The target is a C-type lysozyme inhibitor domain-containing protein from Dyadobacter: MTARLLAFELTFCIAASLHGCSKNEPAVMCTEEFRSVTLLVPGDSLTTAYTVRLSNSDTIRYSQRWGLGGNHYIVLDDSYQPKLSGGVDNFRFIGTRAGQVVVSEDYVIKADQCHIEKISGKTEL

The starting antibody Fv, numbered sequentially along its heavy (H:) and light (L:) chains: VH: QITLKESGPTLVKPTQTLTLTCTFSGFSFPSSVAGVSWIRQPPGKALEWLASIYRNDYKKYNPSLKSRLTVTKDTSKNQVVLTMTNMDPVDTATYYCARAIRNFFDYWGQGTLVTVSS VL: DIQMTQSPSSLSTSVGDRVTITCRASQDILIFVAWYQQKPGKAPKLLIYDADDLQSGVASRFSGSGSGTDFTFTISSLQPEDVATYFCQQTEPPPLTFGQGTKLEIK

Folding the sequences together gives this model.
Amino acid sequence: MTARLLAFELTFCIAASLHGCSKNEPAVMCTEEFRSVTLLVPGDSLTTAYTVRLSNSDTIRYSQRWGLGGNHYIVLDDSYQPKLSGGVDNFRFIGTRAGQVVVSEDYVIKADQCHIEKISGKTEL
Amino acid sequence: QITLKESGPTLVKPTQTLTLTCTFSGFSFPSSVAGVSWIRQPPGKALEWLASIYRNDYKKYNPSLKSRLTVTKDTSKNQVVLTMTNMDPVDTATYYCARAIRNFFDYWGQGTLVTVSS
Amino acid sequence: DIQMTQSPSSLSTSVGDRVTITCRASQDILIFVAWYQQKPGKAPKLLIYDADDLQSGVASRFSGSGSGTDFTFTISSLQPEDVATYFCQQTEPPPLTFGQGTKLEIK
């Protein structure tokens, strides 16, 4: 083994690490969709609503005012995609009325490089 | 790719009703959180939110202008229409439509300047 | 109605400098702030939502922070193409309101 061969292999690995590791990945053409997972909860409005990522207890709150009106709630949307990218996890949507938990629904949600996707969980109660 | 474009008159006389149409493409009306909003900007001044409309025909209006505003949609044409009554020279502004995610605006039309003058 | 107050009104600095713009909400709005860039004659462009979430396709030199009433927008190293007016917006509750803007120029 010669010093030239080691320098070449180290230089190639370093150059590949600095320049080429991301160069040869396929360009991912994401849709410009902003995906969401929602739940329709009949009855009076929930007083609080949030989602917990069960593996790490990360708590996600979107808004106390729902943009859709009525009884539709966001479980998770693409704002979370970067934190989940390439993975899948268990989430729990929790809703309360006057301090009492009245909704507890579990979801399995994954993310690719672009968007979240619901694997399981209800769309309505 | 997502685009939005405003169309309608560029000159309106005081007291007339302004009707603007937002035509969008590159997305279907998305699931539960997306909508289309109207925002205006008087020359050299801050942006002012006017109205939003969502997939389930849920609507929100700026309360200071609510009596003058109507927003409707035609999902089959990918259009949202803003109507503003009793126009006044102070309503001169560039009018934008934008895609709303919850209440932030991730894609905007180019805007159309509406001048209200005799 | 929630008033959003930006500071400073204008700023002139050099390429490569760190830029900081602040926005104060008149009430607690948790993390419900977005930041926009607007160049003359153009529509606003979303940079940041939910106080610190970077919009897809936006350069990593842009960042946001804060919660409650005090929010900060930062450009870590100013580039020539960053000359624009920057606005904050509170995104909850309606009526949706914008800051008055900060004009950013290069010396």

All structures and binding effects here come from computation, not measurement.

## Candidate 1: H:I101R

Is H:I101R harmful or helpful to the complex? It is predicted to be harmful. H:I101, in CDR-H3, rests against the target's F34, whereas the arginine variant cannot be placed reliably on the target. A charged side chain is plausibly a poor substitute for a compact hydrophobic one beside that ring. We keep the starting design.

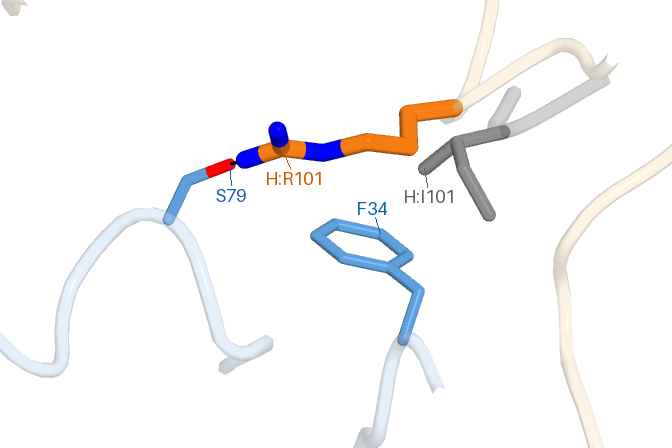
H:I101R near target F34 and S79, with the old side chain gray, the new one orange and target residues blue. Each close-up shows one of several predicted models, with close polar atoms joined by dashes; a bond that most other predictions lack is treated as absent in the text.

## Candidate 2: L:E92L

Is L:E92L an upgrade? No, the prediction is a large downgrade. In CDR-L3, L:E92 hydrogen-bonds to target S63 and lies against both S63 and R65. The leucine variant yields no trustworthy binding arrangement, so we can only infer that this polar patch needs the hydrogen bonding or negative charge that leucine lacks. Glutamate stays.

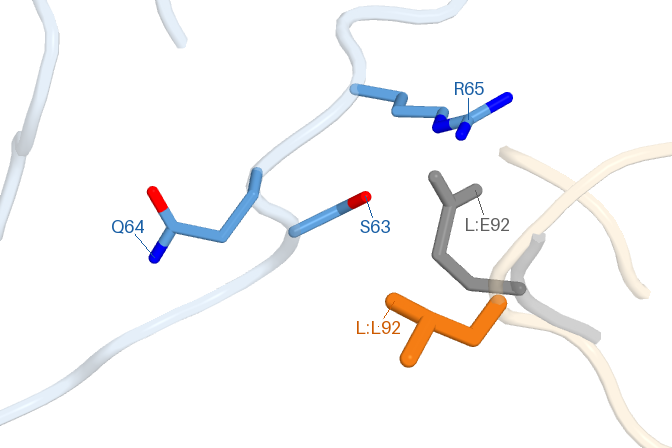
L:E92L, overlaid on the earlier design's pose, with target S63, Q64 and R65.

## Candidate 3: H:S32L/L:E92D

Does the H:S32L/L:E92D variant lose affinity? No, it gains predicted affinity. In CDR-H1, H:S32 only grazes target T38 and L68, while leucine settles against L68 and H72. L:D92 still touches target S63 and R65, but trades the S63 hydrogen bond for a salt bridge to R65. Elsewhere, H:N103 meets target W66, and H:Y107 gains a hydrogen bond to target E32 as the H:I2 backbone loses one.

Added hydrophobic contact and better charge pairing could each help, but we cannot separate their effects. Both mutations enter the best design so far.

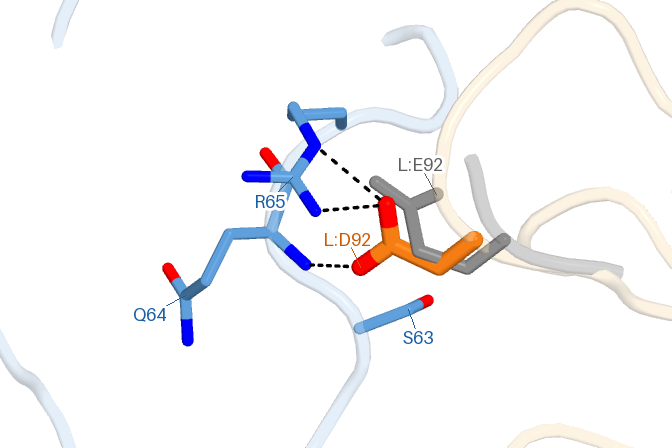
L:E92D with target S63, Q64 and R65.

## Candidate 4: H:N103P

Might H:N103P make binding poorer? No, it is expected to be similar to that of the best design so far. Asparagine and proline both lean on target W66 from CDR-H3. With proline, H:W49, H:K60 and the L:T91 backbone also engage W66, while H:Y58 loses target L68. The rearrangement brings no clear benefit, so asparagine remains.

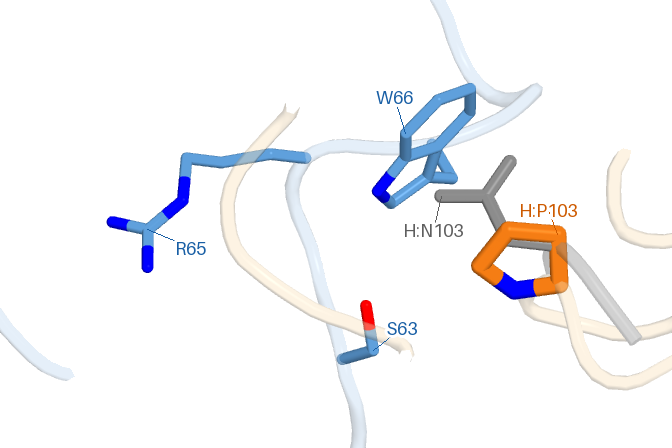
H:N103P with target S63, R65 and W66.

## Candidate 5: H:P30S

How does H:P30S affect the favourability of binding? In the model, it goes up. H:P30 in CDR-H1 has no lasting contact with the target, and serine merely brushes target E33. Farther off, H:K60 comes to rest on target W66. Such a faint local contact hardly explains the gain; perhaps removing proline's backbone constraint lets the loop sit better. We carry the serine forward.

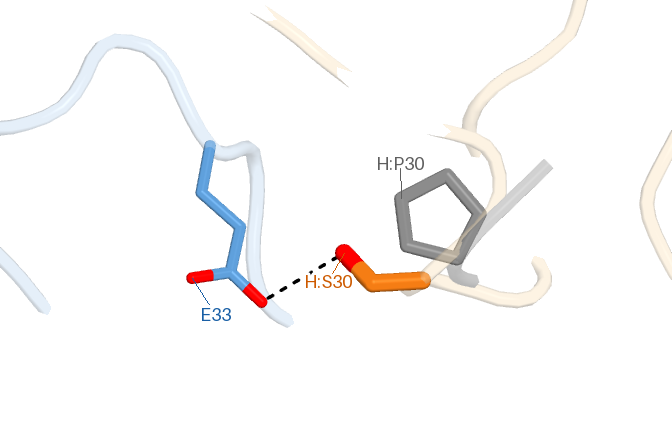
H:P30S with target E33.

## Candidate 6: H:Y54L/H:K60H

Does H:Y54L/H:K60H help or harm the complex? It harms the modelled complex. In CDR-H2, H:Y54 covers target W66 and G67, but leucine reaches only G67. Histidine at H:60 touches W66, as lysine does. H:V33 also loses target F34, and H:R102 loses W66. Thinner packing around the tryptophan is a plausible cause, though neither mutation can be blamed alone. We take neither.

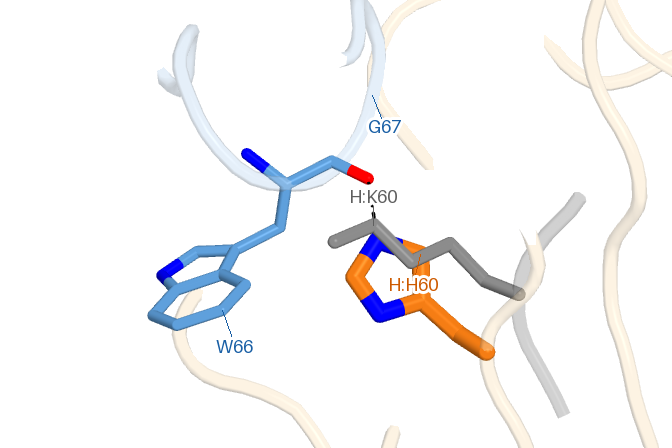
H:K60H with target W66 and G67.

## Candidate 7: H:R55L

Is H:R55L an upgrade? No, it is computed to be more of a sidegrade. Neither arginine nor leucine at this CDR-H2 position holds a consistent contact with the target, which probably explains why removing the charge matters so little. The best design so far is unchanged.

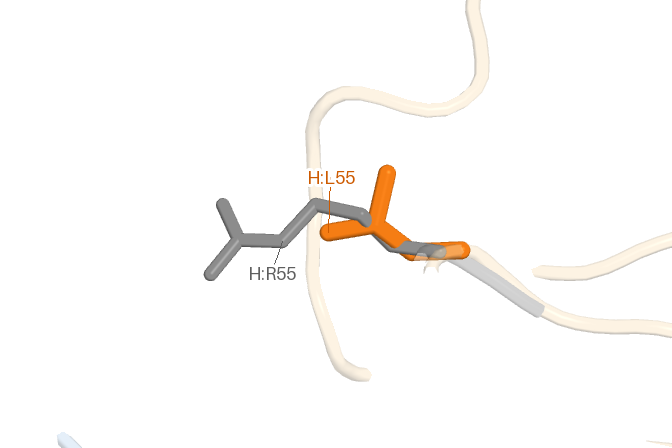
H:R55L, with no target residue close enough to be drawn.

## Candidate 8: L:P93E

Does L:P93E cost affinity for the target? No, predicted affinity rises. Proline in CDR-L3 already lies against target R65; glutamate preserves that contact and adds a salt bridge. Next door, L:D92 gains side-chain and backbone hydrogen bonds to target S63.

These polar gains appear to outweigh the packing lost between H:V33 and target W66, and between target G67 and both H:Y54 and H:Y58. L:P93E joins the best design so far.

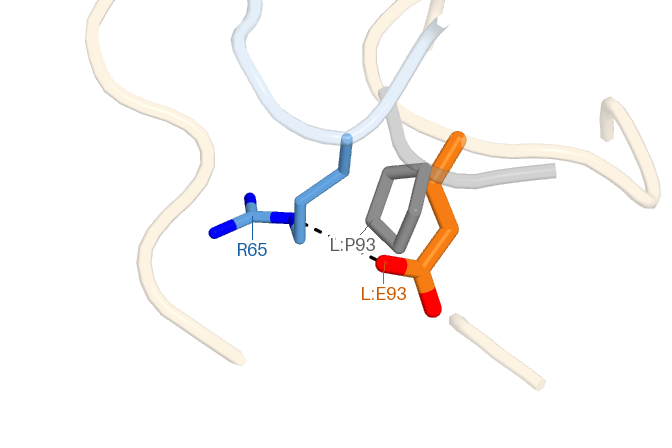
L:P93E with target R65.

## Candidate 9: H:Y58K

Should we expect the H:Y58K variant to bind more poorly? No, predicted binding is about the same. The CDR-H2 tyrosine lies across target L68 and G69, while lysine just skims L68 and G70. H:K60 gains a hydrogen bond to the backbone of target G67, and H:Y107 loses its bond to target E32. The gain may offset the losses, and tyrosine stays.

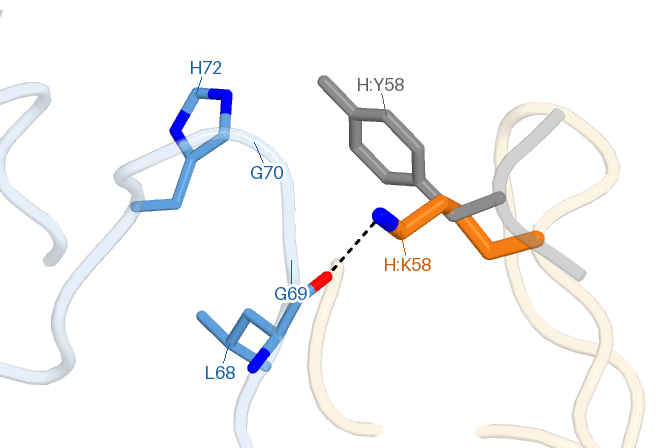
H:Y58K with target L68, G69, G70 and H72.

## Candidate 10: H:I101W

What does H:I101W do to the favourability of binding? By the prediction, it goes down. Isoleucine contacts target F34; tryptophan keeps F34, extends to D77, D78 and S79, and hydrogen-bonds to D77. In addition, H:S30 hydrogen-bonds to target E33, H:Y58 meets target G67, and H:R102 meets target W66.

These added contacts do not account for the decline. Possibly the bulky ring fits only with strain, or shields the charged D77 and D78 from water. We retain isoleucine.

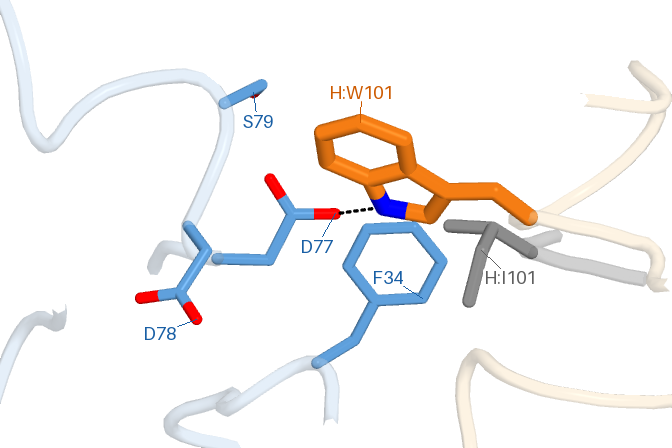
H:I101W with target F34, D77, D78 and S79.

## Candidate 11: H:Y58S

Is H:Y58S harmful or helpful? Neither; the computed effect is roughly neutral. Serine gives up the ring's packing against target L68 and G69, leaving a glancing touch on L68. As with lysine here, H:K60 picks up a hydrogen bond to the backbone of target G67, which may compensate. The mutation is not carried forward.

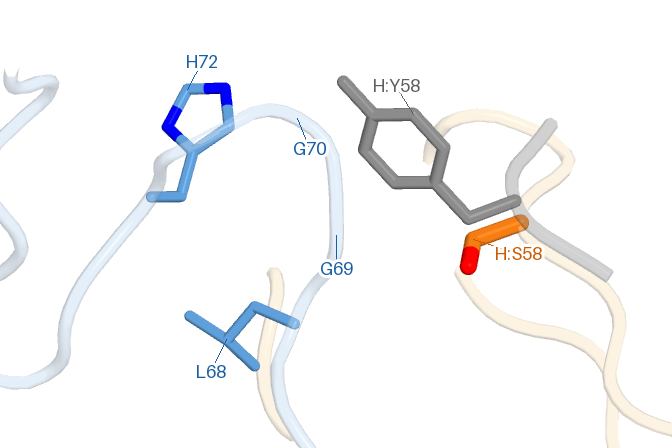
H:Y58S with target L68, G69, G70 and H72.

## Candidate 12: H:F104P

Would H:F104P be an upgrade? No, it is a predicted downgrade. H:F104 makes only marginal contact with target F34, and proline makes none that persists. H:R102 also loses a hydrogen bond to target S79. With so little direct contact at stake, the likelier explanation is that losing the ring or constraining the backbone disturbs CDR-H3. Phenylalanine remains.

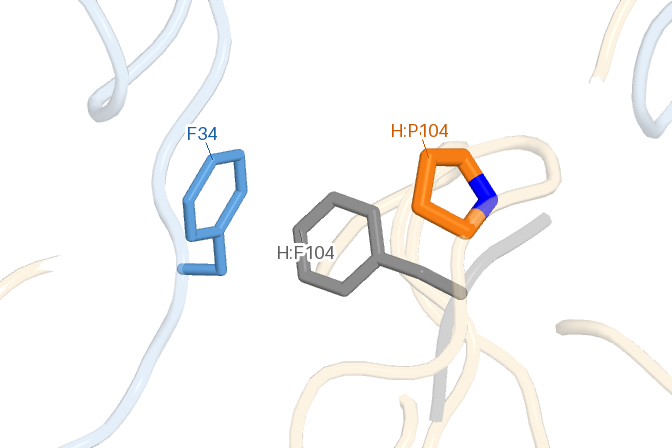
H:F104P with target F34.

## Candidate 13: H:Y58P

Might the H:Y58P variant bind more poorly? No, modelled binding is similar. Where tyrosine rests on target L68 and G69, proline scarcely reaches G69, and the hydrogen bond from H:K60 to the backbone of target G67 appears again. That such different side chains are tolerated suggests the ring is dispensable. With nothing gained, we keep it.

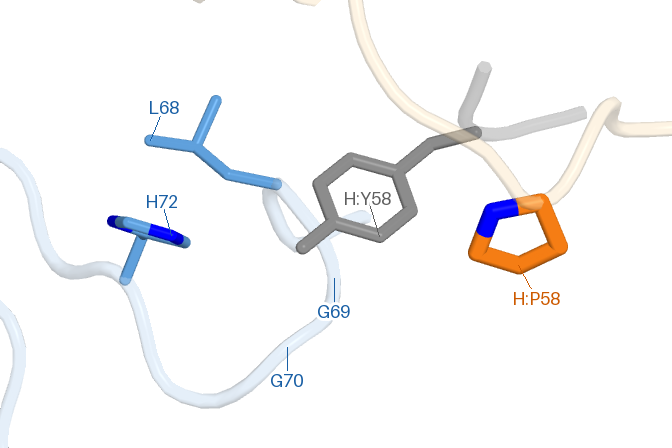
H:Y58P with target L68, G69, G70 and H72.

## Candidate 14: L:L30D

How is the favourability of binding affected by L:L30D? It is predicted to go up. Leucine at this CDR-L1 position has no stable partner on the target, whereas aspartate forms a salt bridge with target R61. That new charge pair seems to outweigh the loss of the hydrogen bond from H:R102 to target S79. We adopt the mutation.

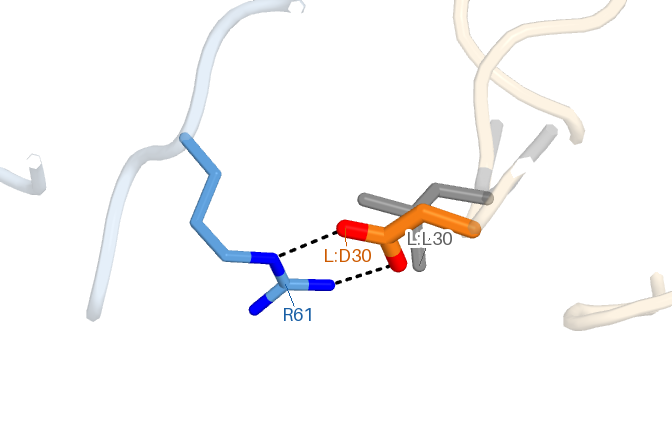
L:L30D with target R61.

## The best design and what the target wants

Candidate 14, carrying H:P30S/H:S32L/L:L30D/L:E92D/L:P93E, is the best overall. Its predicted binding is far better than that of the starting design, and its interface is modelled with confidence.

Its sequence: VH: QITLKESGPTLVKPTQTLTLTCTFSGFSFSSLVAGVSWIRQPPGKALEWLASIYRNDYKKYNPSLKSRLTVTKDTSKNQVVLTMTNMDPVDTATYYCARAIRNFFDYWGQGTLVTVSS VL: DIQMTQSPSSLSTSVGDRVTITCRASQDIDIFVAWYQQKPGKAPKLLIYDADDLQSGVASRFSGSGSGTDFTFTISSLQPEDVATYFCQQTDEPPLTFGQGTKLEIK

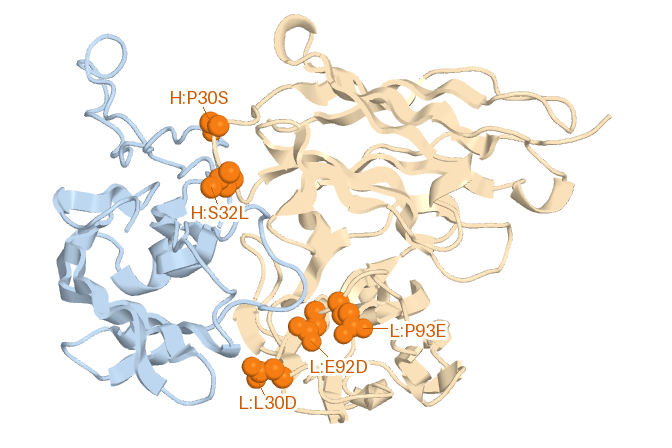
The whole final complex, with the target pale blue, the binder pale orange and side chains that differ from the start as orange spheres.

What, then, does this target want? The predictions favour acidic light-chain residues facing its basic ones: L:D30 with R61, L:D92 and L:E93 with R65, and L:D53 with K83. H:R102 supplies the reverse pairing with target D77, although it and L:D53 are never varied here.

They also favour fitted hydrophobic contacts, with compact H:I101 on target F34, H:V33 against target F34, L68 and I74, and H:L32, which in the final model lies on target T38 and H72. Target W66 is surrounded by H:W49, H:Y54, H:K60, H:N103, L:P94 and L:L96, a cluster that looks worth preserving. Serine is preferred to proline at H:30, while H:55 and H:58 tolerate the replacements tried.

The predictions argue most strongly against leucine in place of the acid at L:92. They also disfavour arginine or tryptophan at H:101, proline at H:104, and H:Y54L/H:K60H together. On this surface they reward matching charge and fit more reliably than simply adding contact.